Nanobody design against a Microbacterium RelE family toxin

The binder covers a mostly helical face of the target, along with the edge of a neighbouring strand near the N-terminus. This surface mixes aromatic and aliphatic side chains with polar groups and exposed backbone. The target is a type II toxin-antitoxin RelE family toxin from an unclassified Microbacterium, and the binder is a 122-residue nanobody.

Target sequence: MNWVTSFADSAWRDFDGLPPKIAQAIVEFTVHTLPENPLRMSKPLLEDFEGLQSARRGDYRVLFYLEEPNQLIVVRARHRRDAYRPPAPGMN

Starting design: QVQLQESGGGLVQAGGSLRLSCAASGTISSIYLWGWYRQAPGKERELVASIFSSGRIYYADSVKGRFTISRDNAKNTVYLQMNSLKPEDTAVYYCAVYAYLSGSSSSLYQYWGQGTQVTVSS

Modelled complex:
Amino acid sequence: MNWVTSFADSAWRDFDGLPPKIAQAIVEFTVHTLPENPLRMSKPLLEDFEGLQSARRGDYRVLFYLEEPNQLIVVRARHRRDAYRPPAPGMN
Amino acid sequence: QVQLQESGGGLVQAGGSLRLSCAASGTISSIYLWGWYRQAPGKERELVASIFSSGRIYYADSVKGRFTISRDNAKNTVYLQMNSLKPEDTAVYYCAVYAYLSGSSSSLYQYWGQGTQVTVSS
Repeated sequence: MNWVTSFADSAWRDFDGLPPKIAQAIVEFTVHTLPENPLRMSKPLLEDFEGLQSARRGDYRVLFYLEEPNQLIVVRARHRRDAYRPPAPGMN
Repeated sequence: QVQLQESGGGLVQAGGSLRLSCAASGTISSIYLWGWYRQAPGKERELVASIFSSGRIYYADSVKGRFTISRDNAKNTVYLQMNSLKPEDTAVYYCAVYAYLSGSSSSLYQYWGQGTQVTVSS
């Protein structure tokens, strides 16, 4: 309930490549919707992406991790065709 | 924190024009995204137009070609020029920003203005 969203540098670069309508929708989703129940609204990733969660917004994917006590850190926001392209984005 | 001051609303006849302004002040490090939203009675709030720090712009289909968003970074102000107004544009218009605060560069916060009434009569 208390999760506060922030965006890593990698996520900022991804937003610059998205259509404006999509970028707007993802910002709203990650700031207002996803923090309400991030683990329920996402799935854990495996292998090179282990430690990250993936949430779906239409044809797009938002990769994030949770950092206690209350940080939701978005590291990637891409179309599903590119969302899991190596290398995985860094985590703290 | 951040305060948003909206102005420019009012009553106008269909086919007319209005220009909304929204000035931001407070402990702002940077503004990533400006947005104009509207809410008519009994309806959900909807995004009308937005402009990113990069200069990229989004318009809702219902206003594309009639509304123009612009900004003045020196004044921390965003504008919405509304032309060819229709009765269905009648709503309370809200300015909102997603901004980083001074002293807190890792968190993106949203702030809202109090809204300004736009009424378009036939």

All structures and binding outcomes here are computed predictions, not measurements. Residues are numbered sequentially along each chain, with no antibody numbering scheme. Each edit changes the binder and is compared with the running best, which begins as the starting design.

Variant 1. Carrying Ile57→Thr, the binder is predicted to be no different from the running best. This CDR2 position only grazes the target's Pro20 with either side chain, so a more polar residue probably has little to disturb. Ile57 stays.

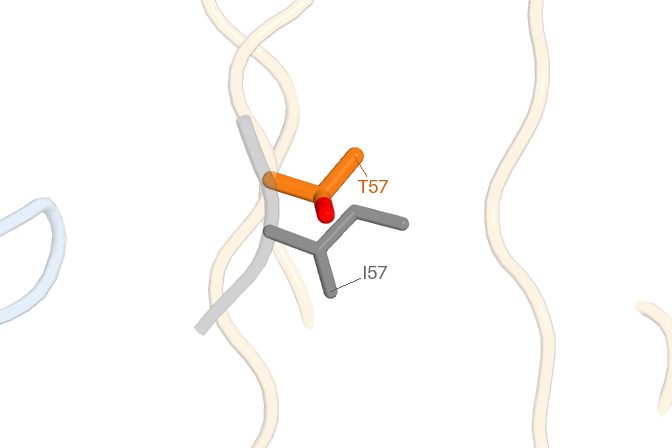
Ile57→Thr, with no target residue near enough to draw; in all close-ups the old side chain is gray, the new one orange and target residues blue. Throughout, dashed lines are the polar contacts of just the one model drawn; the text goes by what most predictions agree on, which may be fewer bonds.

Variant 2. The predicted binding call for Tyr58→Asp is a large loss. Tyr58, in CDR2, lies against the target's Pro20 and Lys21, whereas the variant has no reliable pose. Aspartate could in principle pair with the lysine, but the ring's broad surface seems to matter more. Tyr58 stays.

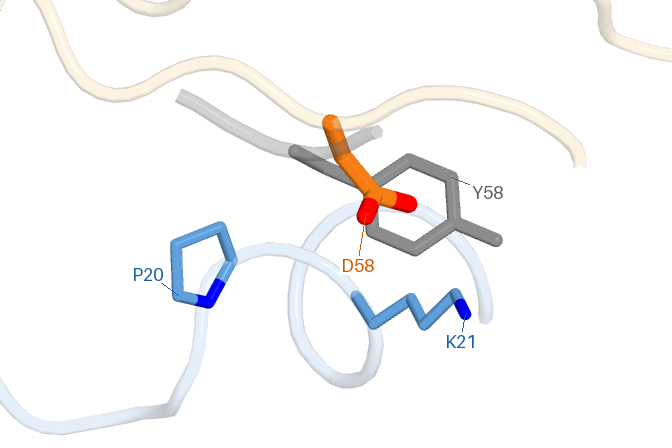
Tyr58→Asp beside the target's Pro20 and Lys21.

Variant 3. It would seem that Phe52→His leaves predicted affinity much lower. Phe52, in CDR2, rests on the target's Pro20, Ala23 and Gln24, and with histidine the model cannot place the binder confidently. A smaller, polar ring probably suits this largely nonpolar patch poorly. Phe52 stays.

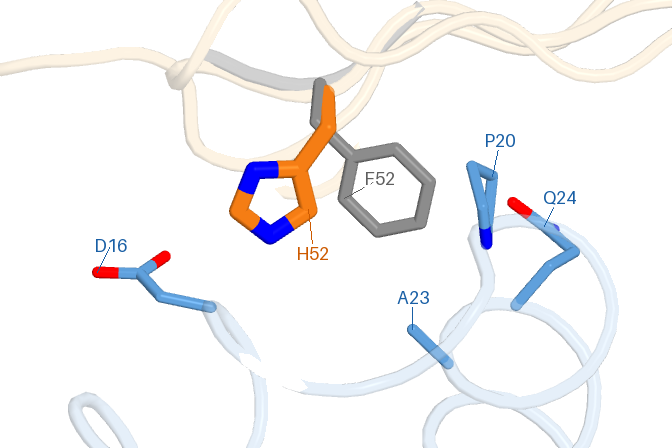
Phe52→His, laid onto the earlier design's pose, with the target's Asp16, Pro20, Ala23 and Gln24.

Variant 4. With Ser106→Gly, the binder is predicted to be stronger than the running best. Ser106, in CDR3, skims the target's Ser6 and Phe7, and glycine skims only Ser6. Elsewhere, the binder's Tyr98 gains packing against the target's His32, and its Ser107 against Val4. Glycine's backbone freedom may let the loop settle closer. The edit is carried forward.

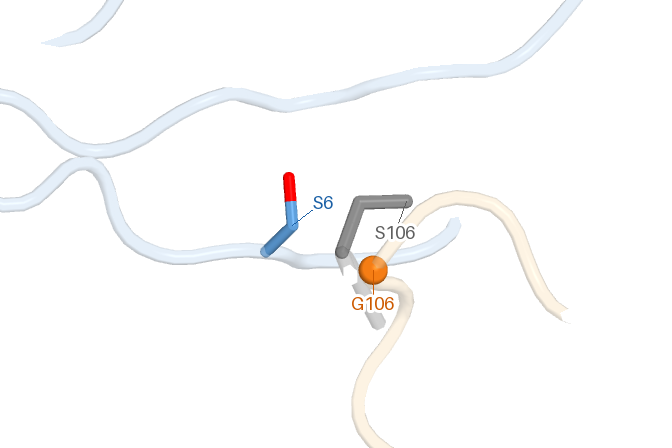
Ser106→Gly beside the target's Ser6.

Variant 5. For Arg56→Glu, the computed binding call is a large loss. Arg56, in CDR2, hydrogen-bonds to the target backbone at Phe15, Asp16 and Leu18 and leans on Pro20. The variant finds no dependable pose. Glutamate cannot donate hydrogen bonds to backbone carbonyls, and its charge is likely unwelcome near Asp16. Arg56 stays.

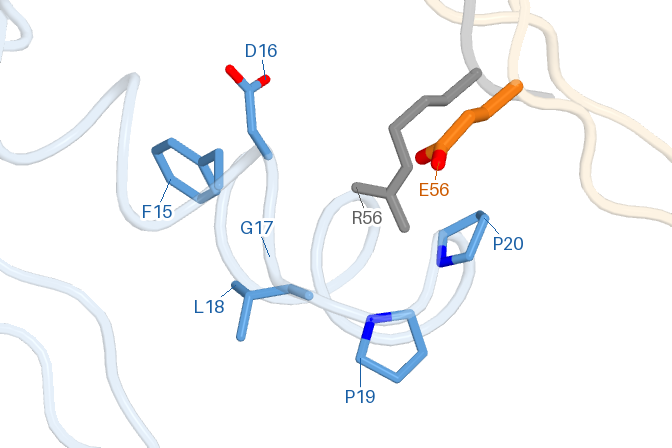
Arg56→Glu with the target's stretch from Phe15 to Pro20.

Variant 6. Ser107→Pro appears to leave predicted affinity about where it was. Proline keeps this CDR3 position against the target's Val4 but gives up serine's hydrogen bond to Gln71. The binder's Gly106 gains a backbone hydrogen bond to the target's Ser6, which may offset that. Ser107 stays.

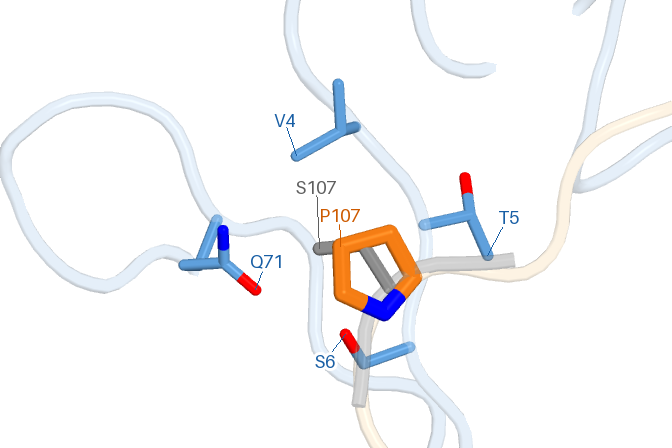
Ser107→Pro with the target's Val4, Thr5, Ser6 and Gln71.

Variant 7. Carrying Gln110→Phe, the binder is expected to bind more strongly than the running best. Gln110, in CDR3, both touches and hydrogen-bonds to the target's His32, while phenylalanine keeps only the packing. Contact between two rings plausibly outweighs an exposed hydrogen bond that competes with water. The edit is carried forward.

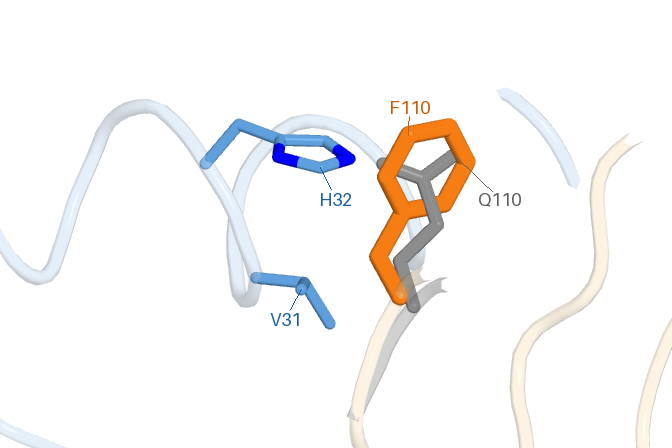
Gln110→Phe with the target's Val31 and His32.

Variant 8. The predicted binding call for Tyr32→His is a loss. Both rings at this CDR1 position meet the target's Trp12, but in the variant the binder's Phe52 loses contact with the target's Pro20. The smaller side chain may seat the binder a little differently. Tyr32 stays.

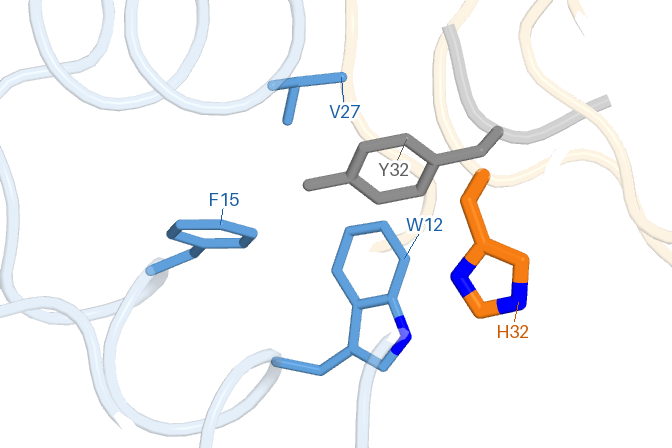
Tyr32→His with the target's Trp12, Phe15 and Val27.

Variant 9. Ser50→Leu seems to leave modelled affinity far lower. Ser50, in CDR2, hydrogen-bonds to the target's Gln24, which the binder's Tyr37, Leu47 and Phe52 also contact. No convincing pose emerges with leucine, which lacks the hydroxyl and is probably too bulky for this crowded spot. Ser50 stays.

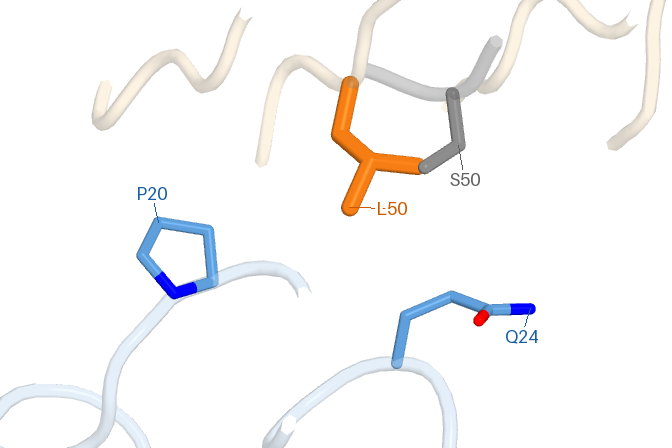
Ser50→Leu with the target's Pro20 and Gln24.

Variant 10. With Tyr109→Thr, the binder is predicted to be much weaker than the running best. Tyr109, in CDR3, covers the target's Val4, whereas threonine makes no consistent contact. The short side chain presumably cannot reach the strand. Tyr109 stays.

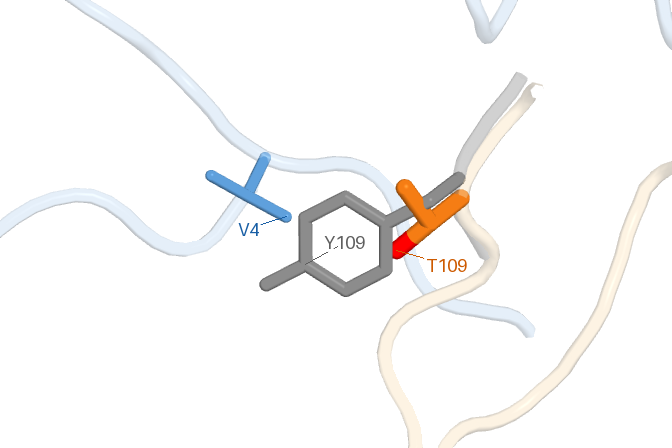
Tyr109→Thr beside the target's Val4.

Variant 11. The computed binding call for Tyr58→Asp, now on the design with Gly106 and Phe110, is again a large loss. Replacing the ring that covers the target's Pro20 and Lys21 once more leaves the pose uncertain, so the CDR3 edits do not appear to compensate. Tyr58 stays.

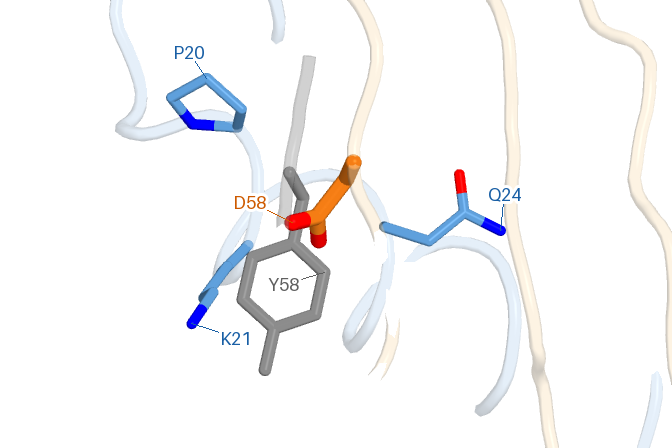
Tyr58→Asp with the target's Pro20, Lys21 and Gln24.

Variant 12. It would seem that Leu33→Ser leaves predicted affinity much lower. Leu33, in CDR1, sits against the target's Val27 in the running best, while serine only brushes Gln24. The binder's Tyr32 and Tyr98 pick up contacts with Val27 and Glu28 respectively, but its Ser50 loses the hydrogen bond to Gln24. Removing the nonpolar bulk probably leaves a gap that these shifts fill poorly. Leu33 stays.

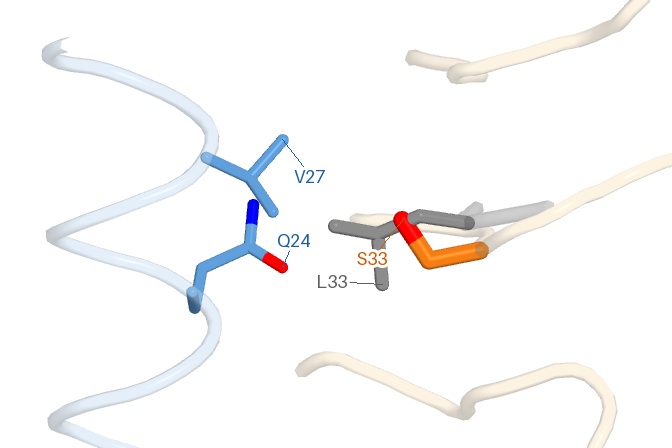
Leu33→Ser with the target's Gln24 and Val27.

Variant 13. Carrying Tyr58→Trp, the binder is predicted to be weaker than the running best. Tryptophan meets the target's Pro20 and Lys21 just as tyrosine does, so the contacts do not explain the drop. It is milder than with aspartate, suggesting that a ring helps and tyrosine's shape fits better. Tyr58 stays.

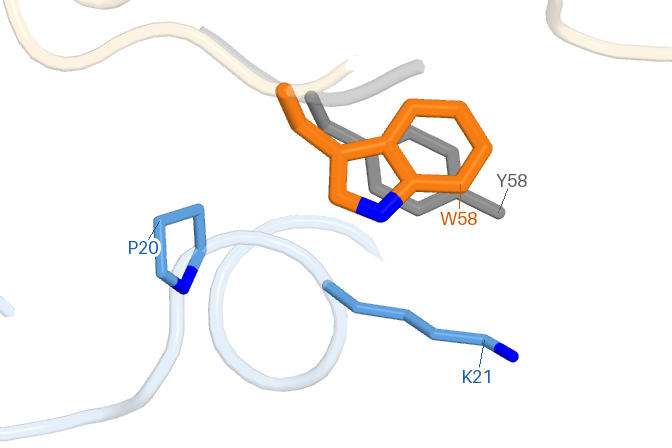
Tyr58→Trp beside the target's Pro20 and Lys21.

Variant 14. For Tyr32→Leu, the predicted binding call is a loss. Leucine still reaches the target's Trp12, yet the binder's Phe52 again comes away from Pro20. A polar and a nonpolar replacement behave alike, which points to tyrosine's size and shape as the useful features. Tyr32 stays.

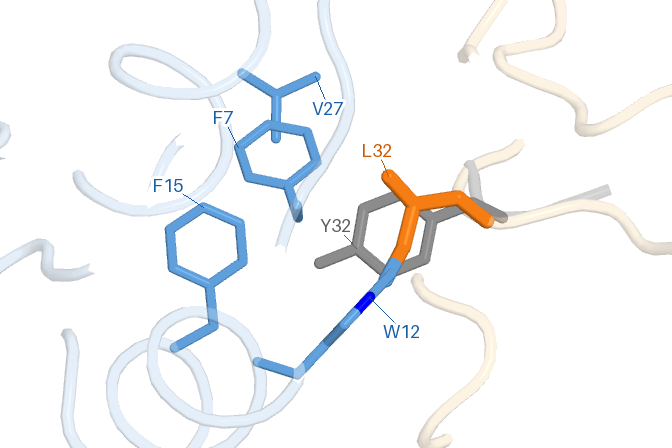
Tyr32→Leu with the target's Phe7, Trp12, Phe15 and Val27.

Variant 15. Leu108→Lys appears to leave computed affinity far lower. Leu108, in CDR3, nestles against the target's Phe7 and forms a backbone-to-backbone hydrogen bond with Thr5. The variant cannot be placed reliably, probably because a long, charged side chain fits this nonpolar site badly. Leu108 stays.

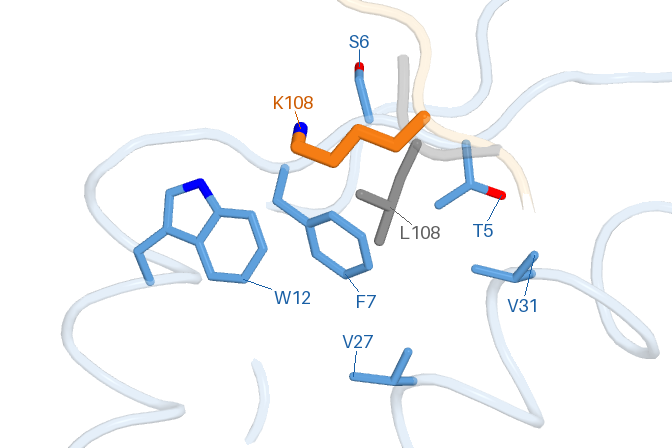
Leu108→Lys, laid onto the earlier design's pose, with the target's Thr5, Ser6, Phe7, Trp12, Val27 and Val31.

Variant 16. With Tyr100→Phe, the binder is predicted to be stronger than the running best. Either ring at this CDR3 position lies against the target's Trp12. The tyrosine hydrogen-bonds to Trp12 in the starting design but no longer does in the running best, so dropping its hydroxyl may avoid burying an unpaired polar group. The edit is carried forward.

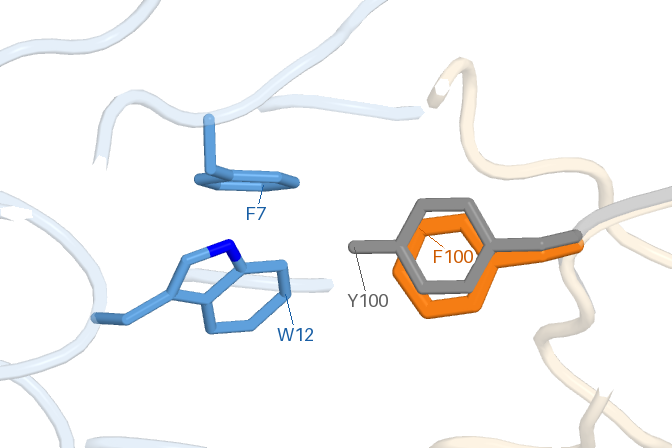
Tyr100→Phe with the target's Phe7 and Trp12.

Variant 17. The modelled binding call for Ser107→Pro, now alongside Phe100 and Phe110, is essentially no change. Serine's hydrogen bond to the target's Gln71 gives way to proline's contact with Val4, apparently an even trade. Ser107 stays.

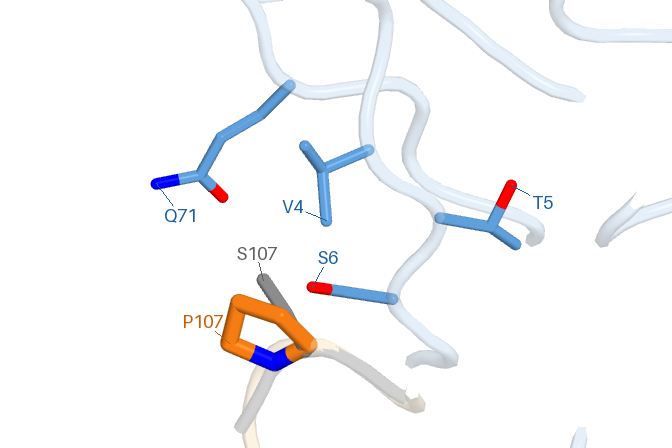
Ser107→Pro with the target's Val4, Thr5, Ser6 and Gln71.

Variant 18. It would seem that Phe100→Gly leaves predicted affinity lower. Glycine has no lasting contact where the ring met the target's Trp12. The binder's Leu108 gains contacts with Ser6, Trp12 and Val31, perhaps partly filling the space, but its Phe52 leaves Pro20 and its Ser107 loses the bond to Gln71. The benefit of phenylalanine thus appears to depend on keeping the ring. Phe100 stays.

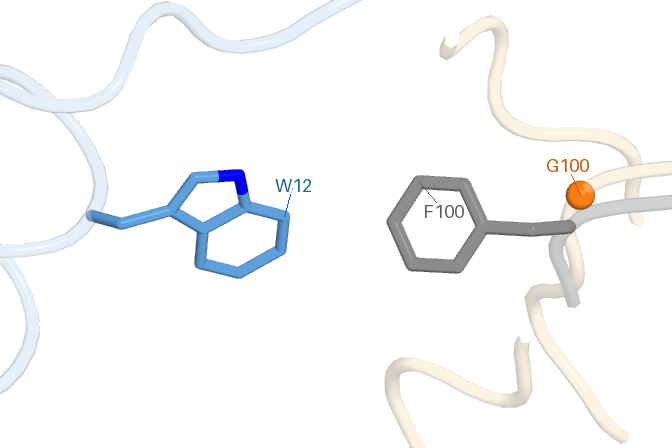
Phe100→Gly beside the target's Trp12.

Variant 19. Carrying Leu108→Trp, the binder is expected to bind much more weakly than the running best. Leucine's contacts with the target's Thr5 and Phe7 give way to an unresolved pose. Tryptophan is hydrophobic but bulky, and together with the lysine result this suggests a site selective for size as well as chemistry. Leu108 stays.

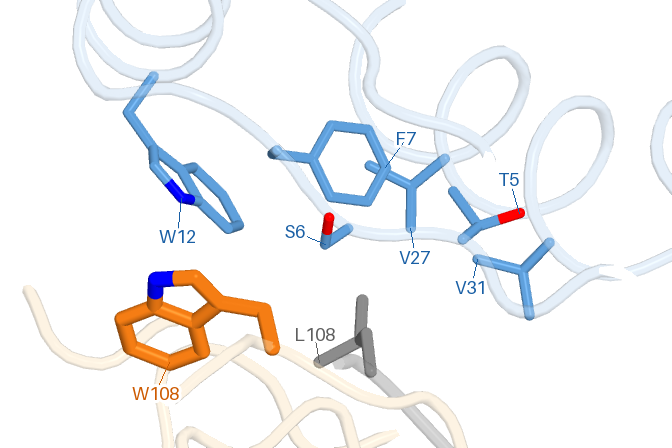
Leu108→Trp with the target's Thr5, Ser6, Phe7, Trp12, Val27 and Val31.

The overall best is variant 16, which carries Tyr100→Phe + Ser106→Gly + Gln110→Phe, all in CDR3. It is predicted to bind far better than the starting design, and its modelled interface is confident.

Final design: QVQLQESGGGLVQAGGSLRLSCAASGTISSIYLWGWYRQAPGKERELVASIFSSGRIYYADSVKGRFTISRDNAKNTVYLQMNSLKPEDTAVYYCAVYAFLSGSSGSLYFYWGQGTQVTVSS

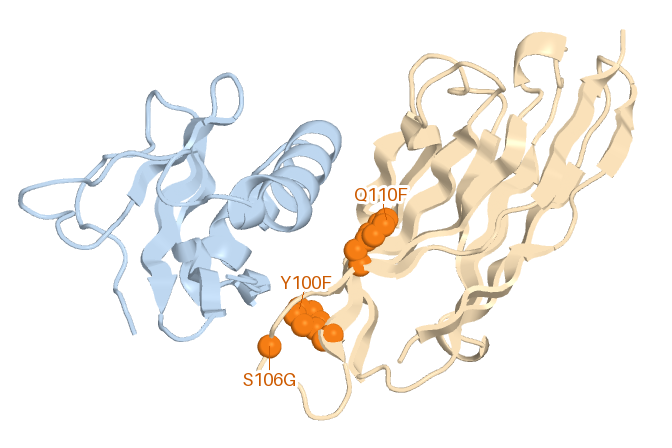
The whole final complex, with the target pale blue, the binder pale orange and the side chains that differ from the start as orange spheres.

On the helical face, the predictions favor well-fitted rings and nonpolar side chains. The binder's Tyr32 and Phe100 meet the target's Trp12, Leu33 meets Val27, Phe52 and Tyr58 flank Pro20, and Phe110 meets His32. The favored polar residues have specific partners, with the binder's Arg56 donating to the target backbone and the small Ser50 bonding to Gln24. The binder's Tyr37 also bonds to Gln24 and Glu28, Leu47 touches Gln24, and Tyr98 spans Val27, Val31 and His32, though none of these three is tested by an edit.

Along the strand, the predictions favor glycine at binder position 106, leucine at 108 against the target's Phe7, and tyrosine at 109 over Val4. Binder positions 57 and 107 tolerate the replacements tried. The predictions disfavor acids at 56 and 58, a polar ring at 52, lysine at 108, smaller side chains at 32, 33 and 109, losing the ring at 100, and extra bulk at 50, 58 and 108.